# Antibody replacements at the surface of a cupin domain

The target was a cupin type-2 domain-containing protein, a member of a family built around a small beta barrel. The sequence used here may represent just one domain of it.

Target sequence: MRVTRISQAEPFSPVGHEGVGPVRLQGGALTPTSDFTVALSHYLPGAEAQLAPQEAETVYVVLSGELTMSSEGTDEVLTALDSVHFTVGTLRTVTNTTTLPASMLVIRATS

Its binding site combined strands with neighbouring loops, and the binder was an antibody Fv, made of paired heavy-chain and light-chain variable domains.

Starting design: VH: QITLKESGPTLVKPTQTLTLTCTFSGFSLSTEEVIVSWIRQPPGKALEWLASILASDYTDYNPSLKSRLTVTKDTSKNQVVLTMTNMDPVDTATYYCARWLTGAFDYWGQGTLVTVSS VL: DIQMTQSPSSLSTSVGDRVTITCRASQDISGYLAWYQQKPGKAPKLLIYDASKLQSGVASRFSGSGSGTDFTFTISSLQPEDVATYFCQQGRILPFTFGQGTKLEIK

In silico complex, binder last:
Amino acid sequence: MRVTRISQAEPFSPVGHEGVGPVRLQGGALTPTSDFTVALSHYLPGAEAQLAPQEAETVYVVLSGELTMSSEGTDEVLTALDSVHFTVGTLRTVTNTTTLPASMLVIRATS
Amino acid sequence: QITLKESGPTLVKPTQTLTLTCTFSGFSLSTEEVIVSWIRQPPGKALEWLASILASDYTDYNPSLKSRLTVTKDTSKNQVVLTMTNMDPVDTATYYCARWLTGAFDYWGQGTLVTVSS
Amino acid sequence: DIQMTQSPSSLSTSVGDRVTITCRASQDISGYLAWYQQKPGKAPKLLIYDASKLQSGVASRFSGSGSGTDFTFTISSLQPEDVATYFCQQGRILPFTFGQGTKLEIK
């Protein structure tokens, strides 16, 4: 059993993200996992994960605020406890178009 | 300095399998979220995207050609390999490898002309 | 598949003239449009990405504008070295698709 305390979670800086502050919850160097990783991402007002393919099968779970998910020409607005699944290779963006911060979990397959 | 270069045969007979290698430098496909793609251009015609390969080994293919295409990589050699089966004279084109970033192809190889004829 | 339609197909004009090329997508691609220059026997060169952003090392006389389905590429003052084919590409929706190109020549 490996516990990550949120006050000690390690931040990281993914390419193609503006105004996004992610921290590693599980699957980093201190908490190795075999099948998936978990991150918590904070989106400031106007923040964006730029258009990119998902490197692995991914689920987003919105925890607070409002985030717009764009994929395959479709936009979906997600709020607290809403979730979305992306297969590997799916092109997507994530944007916070509101004046309030948002947060979400990022659950991602390792293979 | 980012560079890409295509290598392989320039003449192929109909029904044969084409194998092209893209060798790149100045970036890595093993640890970066960078995509290498194959694109072709028939003489005097528009460019056609063929396939992409991600750092995670996931490959994506143009649906119109998917049954004929395979892309693999060797990250230790900074190489990506395209295999295209059952070649036909209409497949005569210049084949490019290119780096994709956020919706655009920012660096291209010089291209290699592949002629398919009897 | 998203069709990319360029206009005009060819253009002949004088050094110093303003050049305008348009590109239309068959459906909304937001701002995910790129412009390329291709000289005979050469690989394409990226000039503009995200509809309006100038690629590093590209001359400031090149510019792009538009969003959604209608896009414009401009050369503010044509130079002799700008003789080439220019084409657009949408990068929002797979498969990625390219315009047929606009051949630019000097009178």
């Amino acid at each position: 059993m490996r516990v990550t305390r949120i006050s000690q979670a390690e931040p990281f800086s993914p390419v193609g993200h503006e105004g996004v502050g992610p921290v590693r919850l599980q699957g980093g160097a201190l908490t190795p996992t075999s099948d998936f990783t978990v991150a918590l991402s904070h989106y400031l007002p106007g923040a964006e994960a730029q258009l990119a393919p998902q490197e692995a099968e991914t689920v987003y779970v919105v925890l607070s605020g409002e985030l717009t998910m764009s994929s395959e020409g479709t936009d979906e607005v997600l709020t607290a406890l809403d979730s979305v699944h992306f297969t590997v290779g799916t092109l997507r963006t994530v944007t916070n178009t509101t004046t309030l911060p948002a947060s979400m979990l990022v659950i991602r397959a390792t293979s | 300095q980012i560079t890409l270069k295509e290598s392989g045969p320039t003449l192929v007979k109909p029904t044969q399998t084409l194998t092209l290698t893209c060798t790149f430098s100045g970036f890595s496909l093993s640890t970066e979220e960078v995509i290498v793609s194959w694109i072709r251009q028939p003489p005097g015609k528009a460019l056609e995207w063929l396939a992409s390969i991600l750092a995670s080994d996931y490959t994506d293919y143009n649906p119109s050609l998917k049954s004929r295409l395979t892309v693999t990589k060797d990250t230790s050699k900074n190489q990506v390999v395209l295999t295209m089966t059952n070649m036909d004279p209409v497949d005569t084109a210049t084949y490019y490898c290119a780096r994709w970033l956020t919706g655009a192809f920012d660096y291209w190889g010089q291209g290699t002309l592949v002629t398919v004829s009897s | 598949d998203i069709q990319m339609t360029q206009s005009p197909s060819s253009l002949s004009t004088s050094v110093g003239d303003r050049v305008t090329i348009t590109c239309r997508a068959s459906q909304d691609i937001s701002g995910y449009l790129a412009w390329y220059q291709q000289k005979p026997g050469k690989a394409p060169k990226l000039l503009i990405y995200d509809a309006s952003k100038l690629q590093s090392g590209v001359a400031s006389r090149f510019s792009g504008s538009g969003s959604g389905t209608d896009f414009t590429f401009t050369i503010s003052s044509l130079q002799p070295e700008d003789v080439a084919t220019y084409f657009c590409q949408q990068g929002r929706i797979l498969p990625f698709t390219f315009g047929q190109g606009t051949k630019l020549e000097i009178k």

Residues are numbered sequentially along each chain, without an antibody numbering scheme. On the target, the site took in much of the stretch from E48 to E55, a patch around S70, G73 and D75, and parts of the segment from V88 to T93. It mixed acidic side chains with nonpolar ones such as L51, P53 and L91.

Each candidate was made from the best design so far, called the template, and compared with it. All structures and outcomes here are predictions from a structural model, plausible but untested by experiment.

## Light-chain I93V

Binding to the target was modelled for light-chain I93V, and the result was a loss relative to the template. In CDR-L3, I93 had only grazed the target's G73. Valine keeps the branched shape but is shorter by a carbon. The candidate could not be placed reliably on the target, and so faint an original contact does little to explain the loss. Isoleucine stayed.

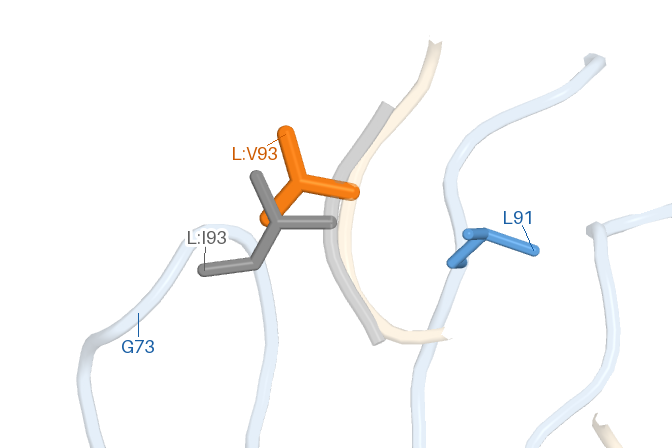
Light-chain I93V, with the old side chain in gray, the new one in orange, and target residues G73 and L91 in blue. The close-ups each come from a single predicted structure, whose polar contacts are dashed; only those that persist from model to model count as bonds in the text.

## Heavy-chain L54K

Predicted binding after heavy-chain L54K was far worse than that of the template. L54, in CDR-H2, had rested against the target's P53 and E55, whereas the lysine candidate had no dependable bound arrangement. A positive charge near E55 might look attractive, but lysine probably made a poor substitute for a compact, nonpolar surface against the proline ring. The template was unchanged.

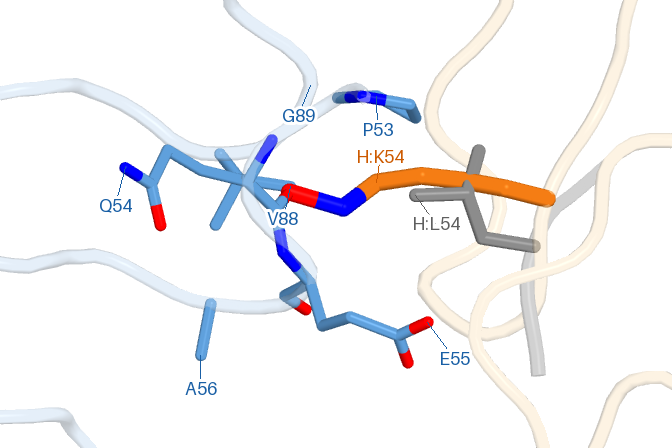
Heavy-chain L54K beside target residues P53, Q54, E55, A56, V88 and G89.

## Heavy-chain E33G

Relative to the template, heavy-chain E33G made the antibody a better predicted binder. The CDR-H1 glutamate had made only glancing contact with the target's V15 and E55. With glycine there, the binder's backbone formed a hydrogen bond to E55. Removing the side chain may have eased repulsion between the acids while letting the loop bring its backbone into position. This candidate became the template.

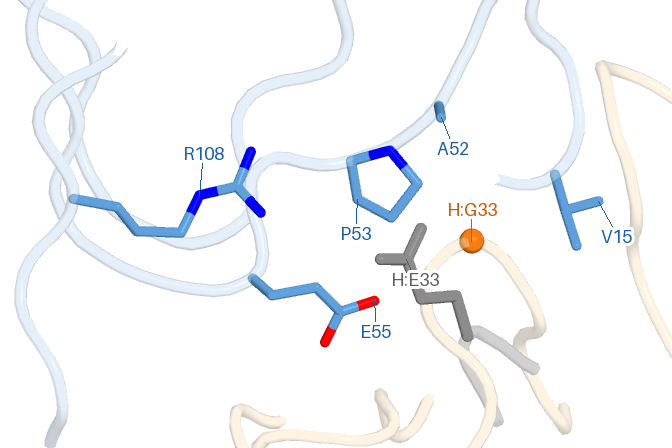
Heavy-chain E33G with target residues V15, A52, P53, E55 and R108.

## Heavy-chain Y58P

Under heavy-chain Y58P, the computed affinity fell. Y58 in CDR-H2 had lain against the target's V88 and G89, and proline kept only the V88 contact. Nearby, heavy-chain L54 stopped packing against target E55, and heavy-chain A55 and S56 lost the hydrogen bonds from their backbones to it.

Proline restricts the backbone, so it may have reshaped the loop as well as removing an aromatic surface. Light-chain Y32 gained a hydrogen bond to target E48, but the replacement was not kept.

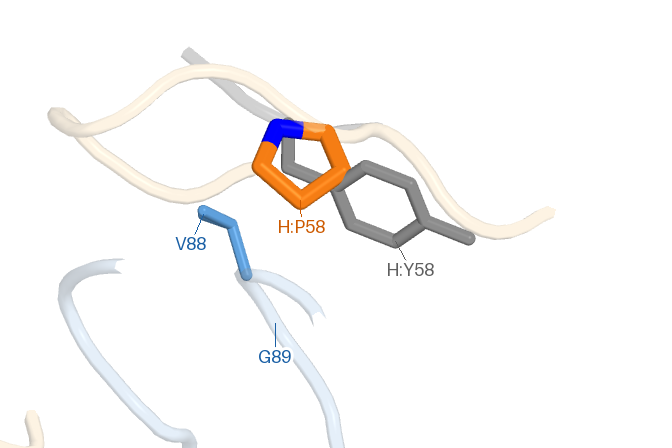
Heavy-chain Y58P near target V88 and G89, with the old binder laid onto the new pose.

## Light-chain R92K

When binding was modelled for light-chain R92K, the result was about level with the template. This CDR-L3 arginine had hydrogen-bonded to the target's S70, touched G73 and formed a salt bridge with D75. Lysine retained only the S70 bond, and heavy-chain W100 also lost contact with target A52. The salt bridge was apparently dispensable, at least with another long, positive side chain in place. The template kept arginine.

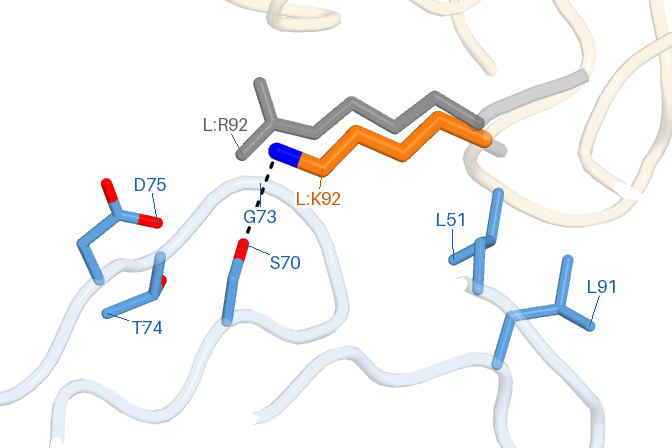
Light-chain R92K among target residues including S70, G73 and D75.

## Heavy-chain Y58E

Expected binding after heavy-chain Y58E was worse than that of the template. Like proline, glutamate held on to the target's V88 and lost G89, this time without other contact changes. Together, the two candidates suggest that the broad tyrosine ring covered this patch in a way neither substitute could. Adding an acid near an already acidic site may also have hurt. Tyrosine remained.

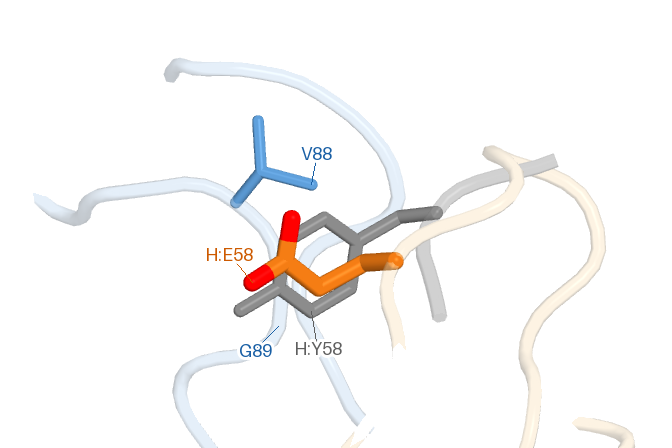
Heavy-chain Y58E next to target residues V88 and G89.

## Heavy-chain D60Y

Compared with the template, heavy-chain D60Y produced a better binder in the model. D60, in CDR-H2, had made no consistent contact with the target. Tyrosine reached the target's G89, lying against it and hydrogen-bonding to its backbone. Glycine leaves its backbone accessible, which plausibly suits a flat ring tipped with a hydroxyl.

Elsewhere, light-chain Y32 gained a hydrogen bond to target E48, while target E55 lost its contact with heavy-chain E32 and its bonds to the backbones of heavy-chain G33 and A55. D60Y was carried forward alongside E33G.

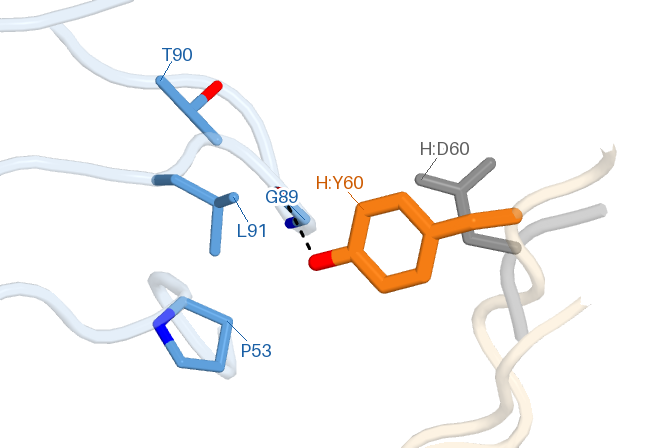
Heavy-chain D60Y with target residues P53, G89, T90 and L91.

## Heavy-chain L54K + light-chain Y32R

Under heavy-chain L54K + light-chain Y32R, predicted affinity dropped sharply. Heavy-chain L54 had sat against target P53, while light-chain Y32, in CDR-L1, had hydrogen-bonded to target E48 and rested on L51 and T93. No trustworthy complex emerged for the candidate. L54K had already been very damaging alone and could account for this result, so the effect of Y32R remains unknown. Neither was kept.

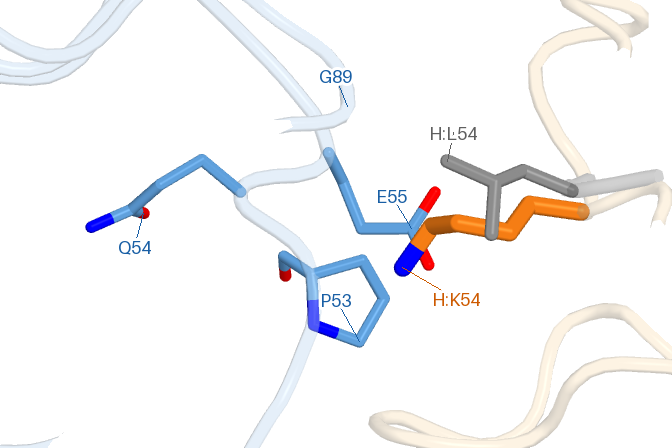
Heavy-chain L54K near target P53, Q54, E55 and G89, with the candidate laid onto the earlier design's pose.

## Light-chain G91Y

For light-chain G91Y, the binding prediction showed a loss against the template. The CDR-L3 glycine had just brushed the target's L51, and tyrosine packed against it. However, light-chain Y32 lost its own L51 contact and exchanged its hydrogen bond to target E48 for one to T93. The heavy-chain G33 backbone regained its bond to target E55.

The new ring seems to have competed with a neighbour that already covered the same surface. Glycine stayed.

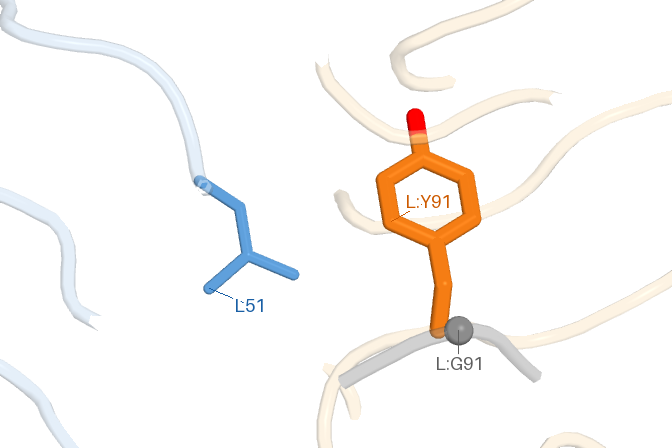
Light-chain G91Y beside target residue L51.

## Heavy-chain L54F

Modelled binding after heavy-chain L54F was far worse than the template's. Phenylalanine kept the contact with target P53 and added G89, but the interface shifted elsewhere. In CDR-H3, heavy-chain W100 lost the target's L51 and A52, and heavy-chain T102 lost Q50. Light-chain D50 gained a hydrogen bond to target Q50 but came close to the like-charged E48, while heavy-chain Y60 picked up target L91.

The larger ring may have tilted the antibody into a less favourable fit. Leucine was retained.

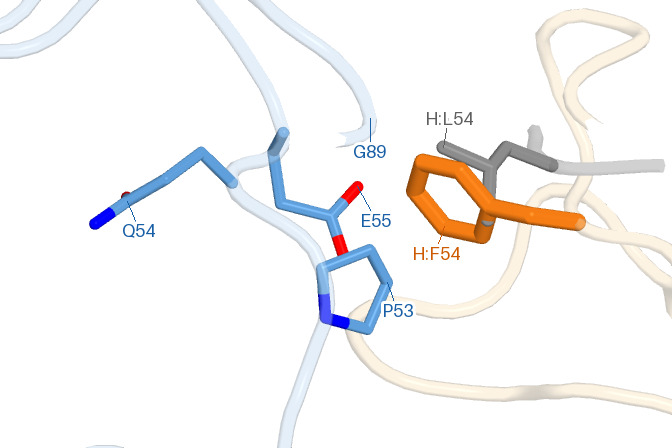
Heavy-chain L54F with target residues P53, Q54, E55 and G89.

## Heavy-chain T102R

Relative to the template, heavy-chain T102R was predicted to make the antibody a better binder. The CDR-H3 threonine had rested against the target's Q50. Arginine preserved that contact and added a hydrogen bond to the same residue, probably helped by its reach and its hydrogen-donating tip. Its positive charge may also have suited the acidic site. T102R joined the template.

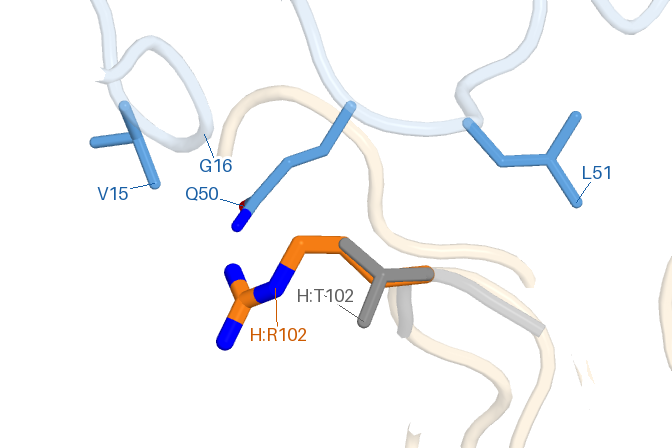
Heavy-chain T102R near target residues V15, G16, Q50 and L51.

## Heavy-chain E32Q

Under heavy-chain E32Q, the expected affinity hardly moved. Both the CDR-H1 glutamate and its replacement hydrogen-bonded to the backbone of target V15, and glutamine also packed against that residue. The two side chains are similar in shape, so the result suggests that charge mattered little here. The template kept glutamate.

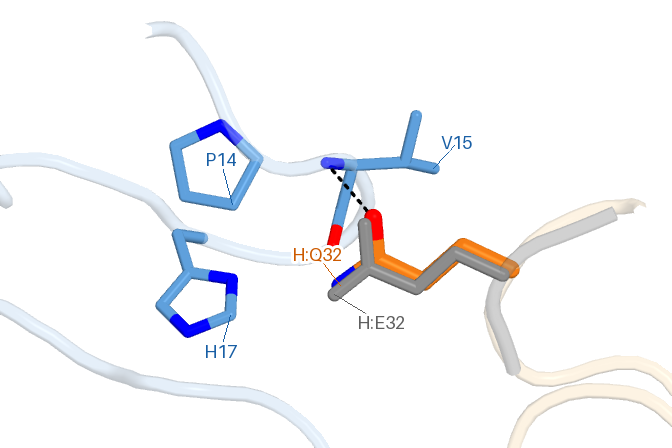
Heavy-chain E32Q beside target residues P14, V15 and H17.

## Heavy-chain I35W + light-chain R92T

Binding was computed for heavy-chain I35W + light-chain R92T, and the result was a large loss relative to the template. Heavy-chain I35, in CDR-H1, had contacted target P53, and light-chain R92 had paired with target D75. The model found no convincing placement for the candidate.

Tryptophan may have crowded the space around P53, while threonine lacks the length and charge shared by arginine and the tolerated lysine. Neither replacement was tried alone, so the loss cannot be assigned to either. Both were dropped.

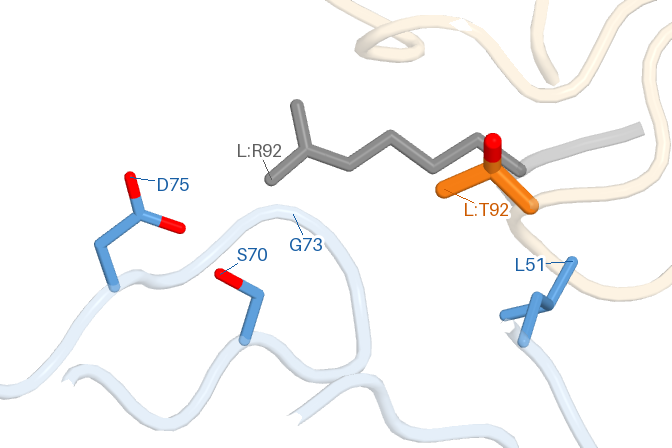
Light-chain R92T with target residues L51, S70, G73 and D75.

## Heavy-chain W100M

Predicted binding after heavy-chain W100M was much worse than that of the template. The CDR-H3 tryptophan had spanned the target's L51, A52, P53 and L91, bridging separate stretches of the sequence. With methionine, the bound arrangement became uncertain. Methionine is also nonpolar but is narrow and flexible, which suggests that this patch needed the broad, rigid face of the ring. Tryptophan stayed.

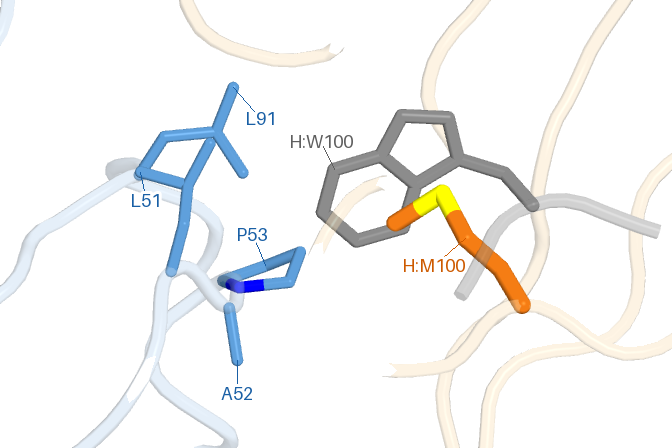
Heavy-chain W100M among target residues L51, A52, P53 and L91.

## Light-chain L94D

Against the template, light-chain L94D gave a roughly equivalent binder in the prediction. L94, in CDR-L3, had packed against the target's L91, which aspartate only skimmed. Trading a nonpolar contact for a charge is often costly, but heavy-chain W100 and light-chain F96 also covered L91 and may have made this leucine redundant. The template was left as it was.

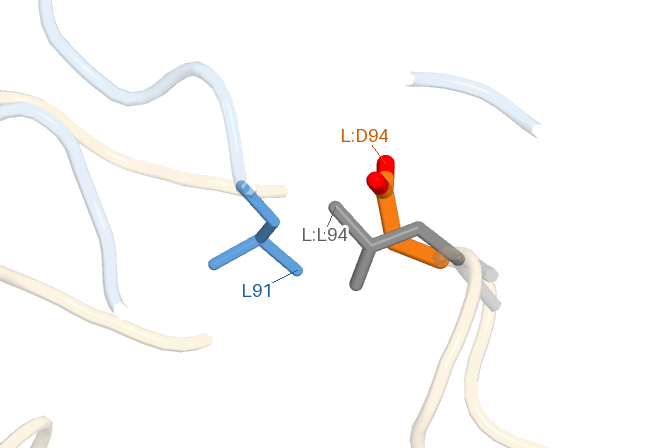
Light-chain L94D next to target residue L91.

## Heavy-chain I35L + light-chain G31K

Under heavy-chain I35L + light-chain G31K, the modelled affinity rose. In CDR-L1, light-chain G31 had lacked any lasting target contact, and lysine formed a salt bridge with target E48. Heavy-chain L35 touched target P53 more lightly than isoleucine had. The heavy-chain G33 backbone also regained its bond to target E55, while heavy-chain E32 lost its bond to the backbone of target V15.

The salt bridge is a chemically appealing explanation, but the replacements came together and their contributions cannot be separated. Both entered the template.

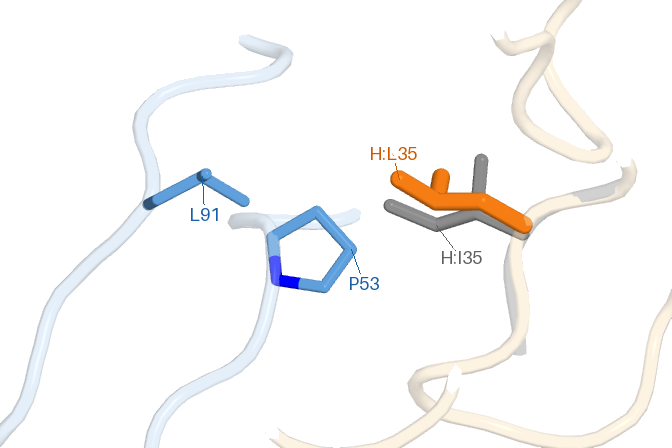
Heavy-chain I35L with target residues P53 and L91.

## Heavy-chain L54I

For heavy-chain L54I, computed binding came out about even with the template. Isoleucine met the target's P53 and E55 as leucine had. Heavy-chain S56 gained hydrogen bonds to E55, while heavy-chain G33 lost its bond there and heavy-chain W100 lost contact with P53. Unlike lysine or phenylalanine, isoleucine preserves both the size and the nonpolar character of leucine, which probably explains its tolerance. The template kept leucine.

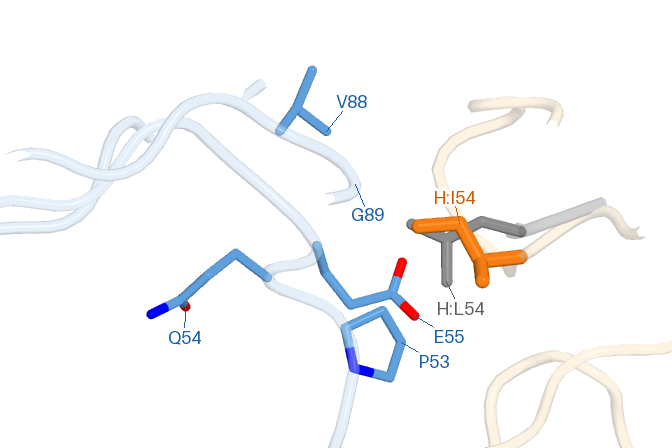
Heavy-chain L54I near target residues P53, Q54, E55, V88 and G89.

## Heavy-chain E33G + I35L + D60Y + T102R + light-chain G31K

The best design in the series carried heavy-chain E33G + I35L + D60Y + T102R + light-chain G31K. It was predicted to bind far better than the starting design, and its interface was modelled with confidence.

Final design: VH: QITLKESGPTLVKPTQTLTLTCTFSGFSLSTEGVLVSWIRQPPGKALEWLASILASDYTYYNPSLKSRLTVTKDTSKNQVVLTMTNMDPVDTATYYCARWLRGAFDYWGQGTLVTVSS VL: DIQMTQSPSSLSTSVGDRVTITCRASQDISKYLAWYQQKPGKAPKLLIYDASKLQSGVASRFSGSGSGTDFTFTISSLQPEDVATYFCQQGRILPFTFGQGTKLEIK

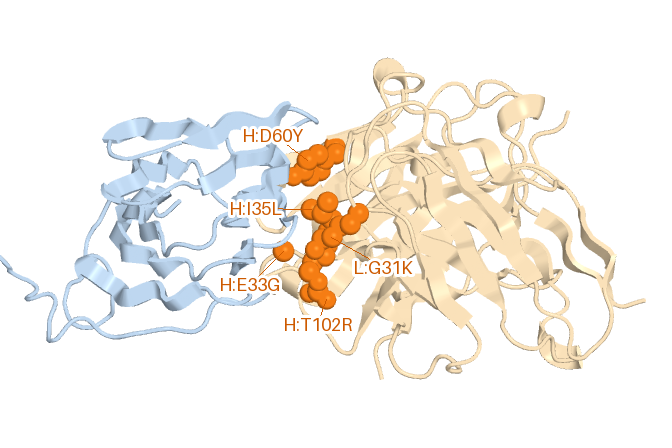
The whole final complex, with the target in pale blue, the binder in pale orange, and side chains that differ from the start as orange spheres.

## What this target wants from a binder

The predictions favor a closely fitted nonpolar centre. Heavy-chain W100 supplied a broad aromatic face over the target's L51, P53 and L91, while heavy-chain position 54 suited leucine or isoleucine against P53 and E55. Tyrosines did well at heavy-chain positions 58 and 60, which together covered target V88 and G89, with Y60 bonding to the G89 backbone.

Around that centre, they favor hydrogen-bond donors and positive charges. Glycine at heavy-chain 33 offered its backbone to target E55, and arginine at heavy-chain 102 reached target Q50, although only its packing contact remained in the final complex. Light-chain K31 and Y32 both engaged target E48, though neither position was varied alone. There was more freedom at light-chain 92 (arginine or lysine), light-chain 94 (leucine or aspartate) and heavy-chain 32 (glutamate or glutamine).

The predictions argue against lysine or phenylalanine at heavy-chain 54, giving up the rings at heavy-chain 58 and 100, adding bulk at light-chain 91, and shortening light-chain I93. They favor reaching uncovered target surface while leaving the central packing in place.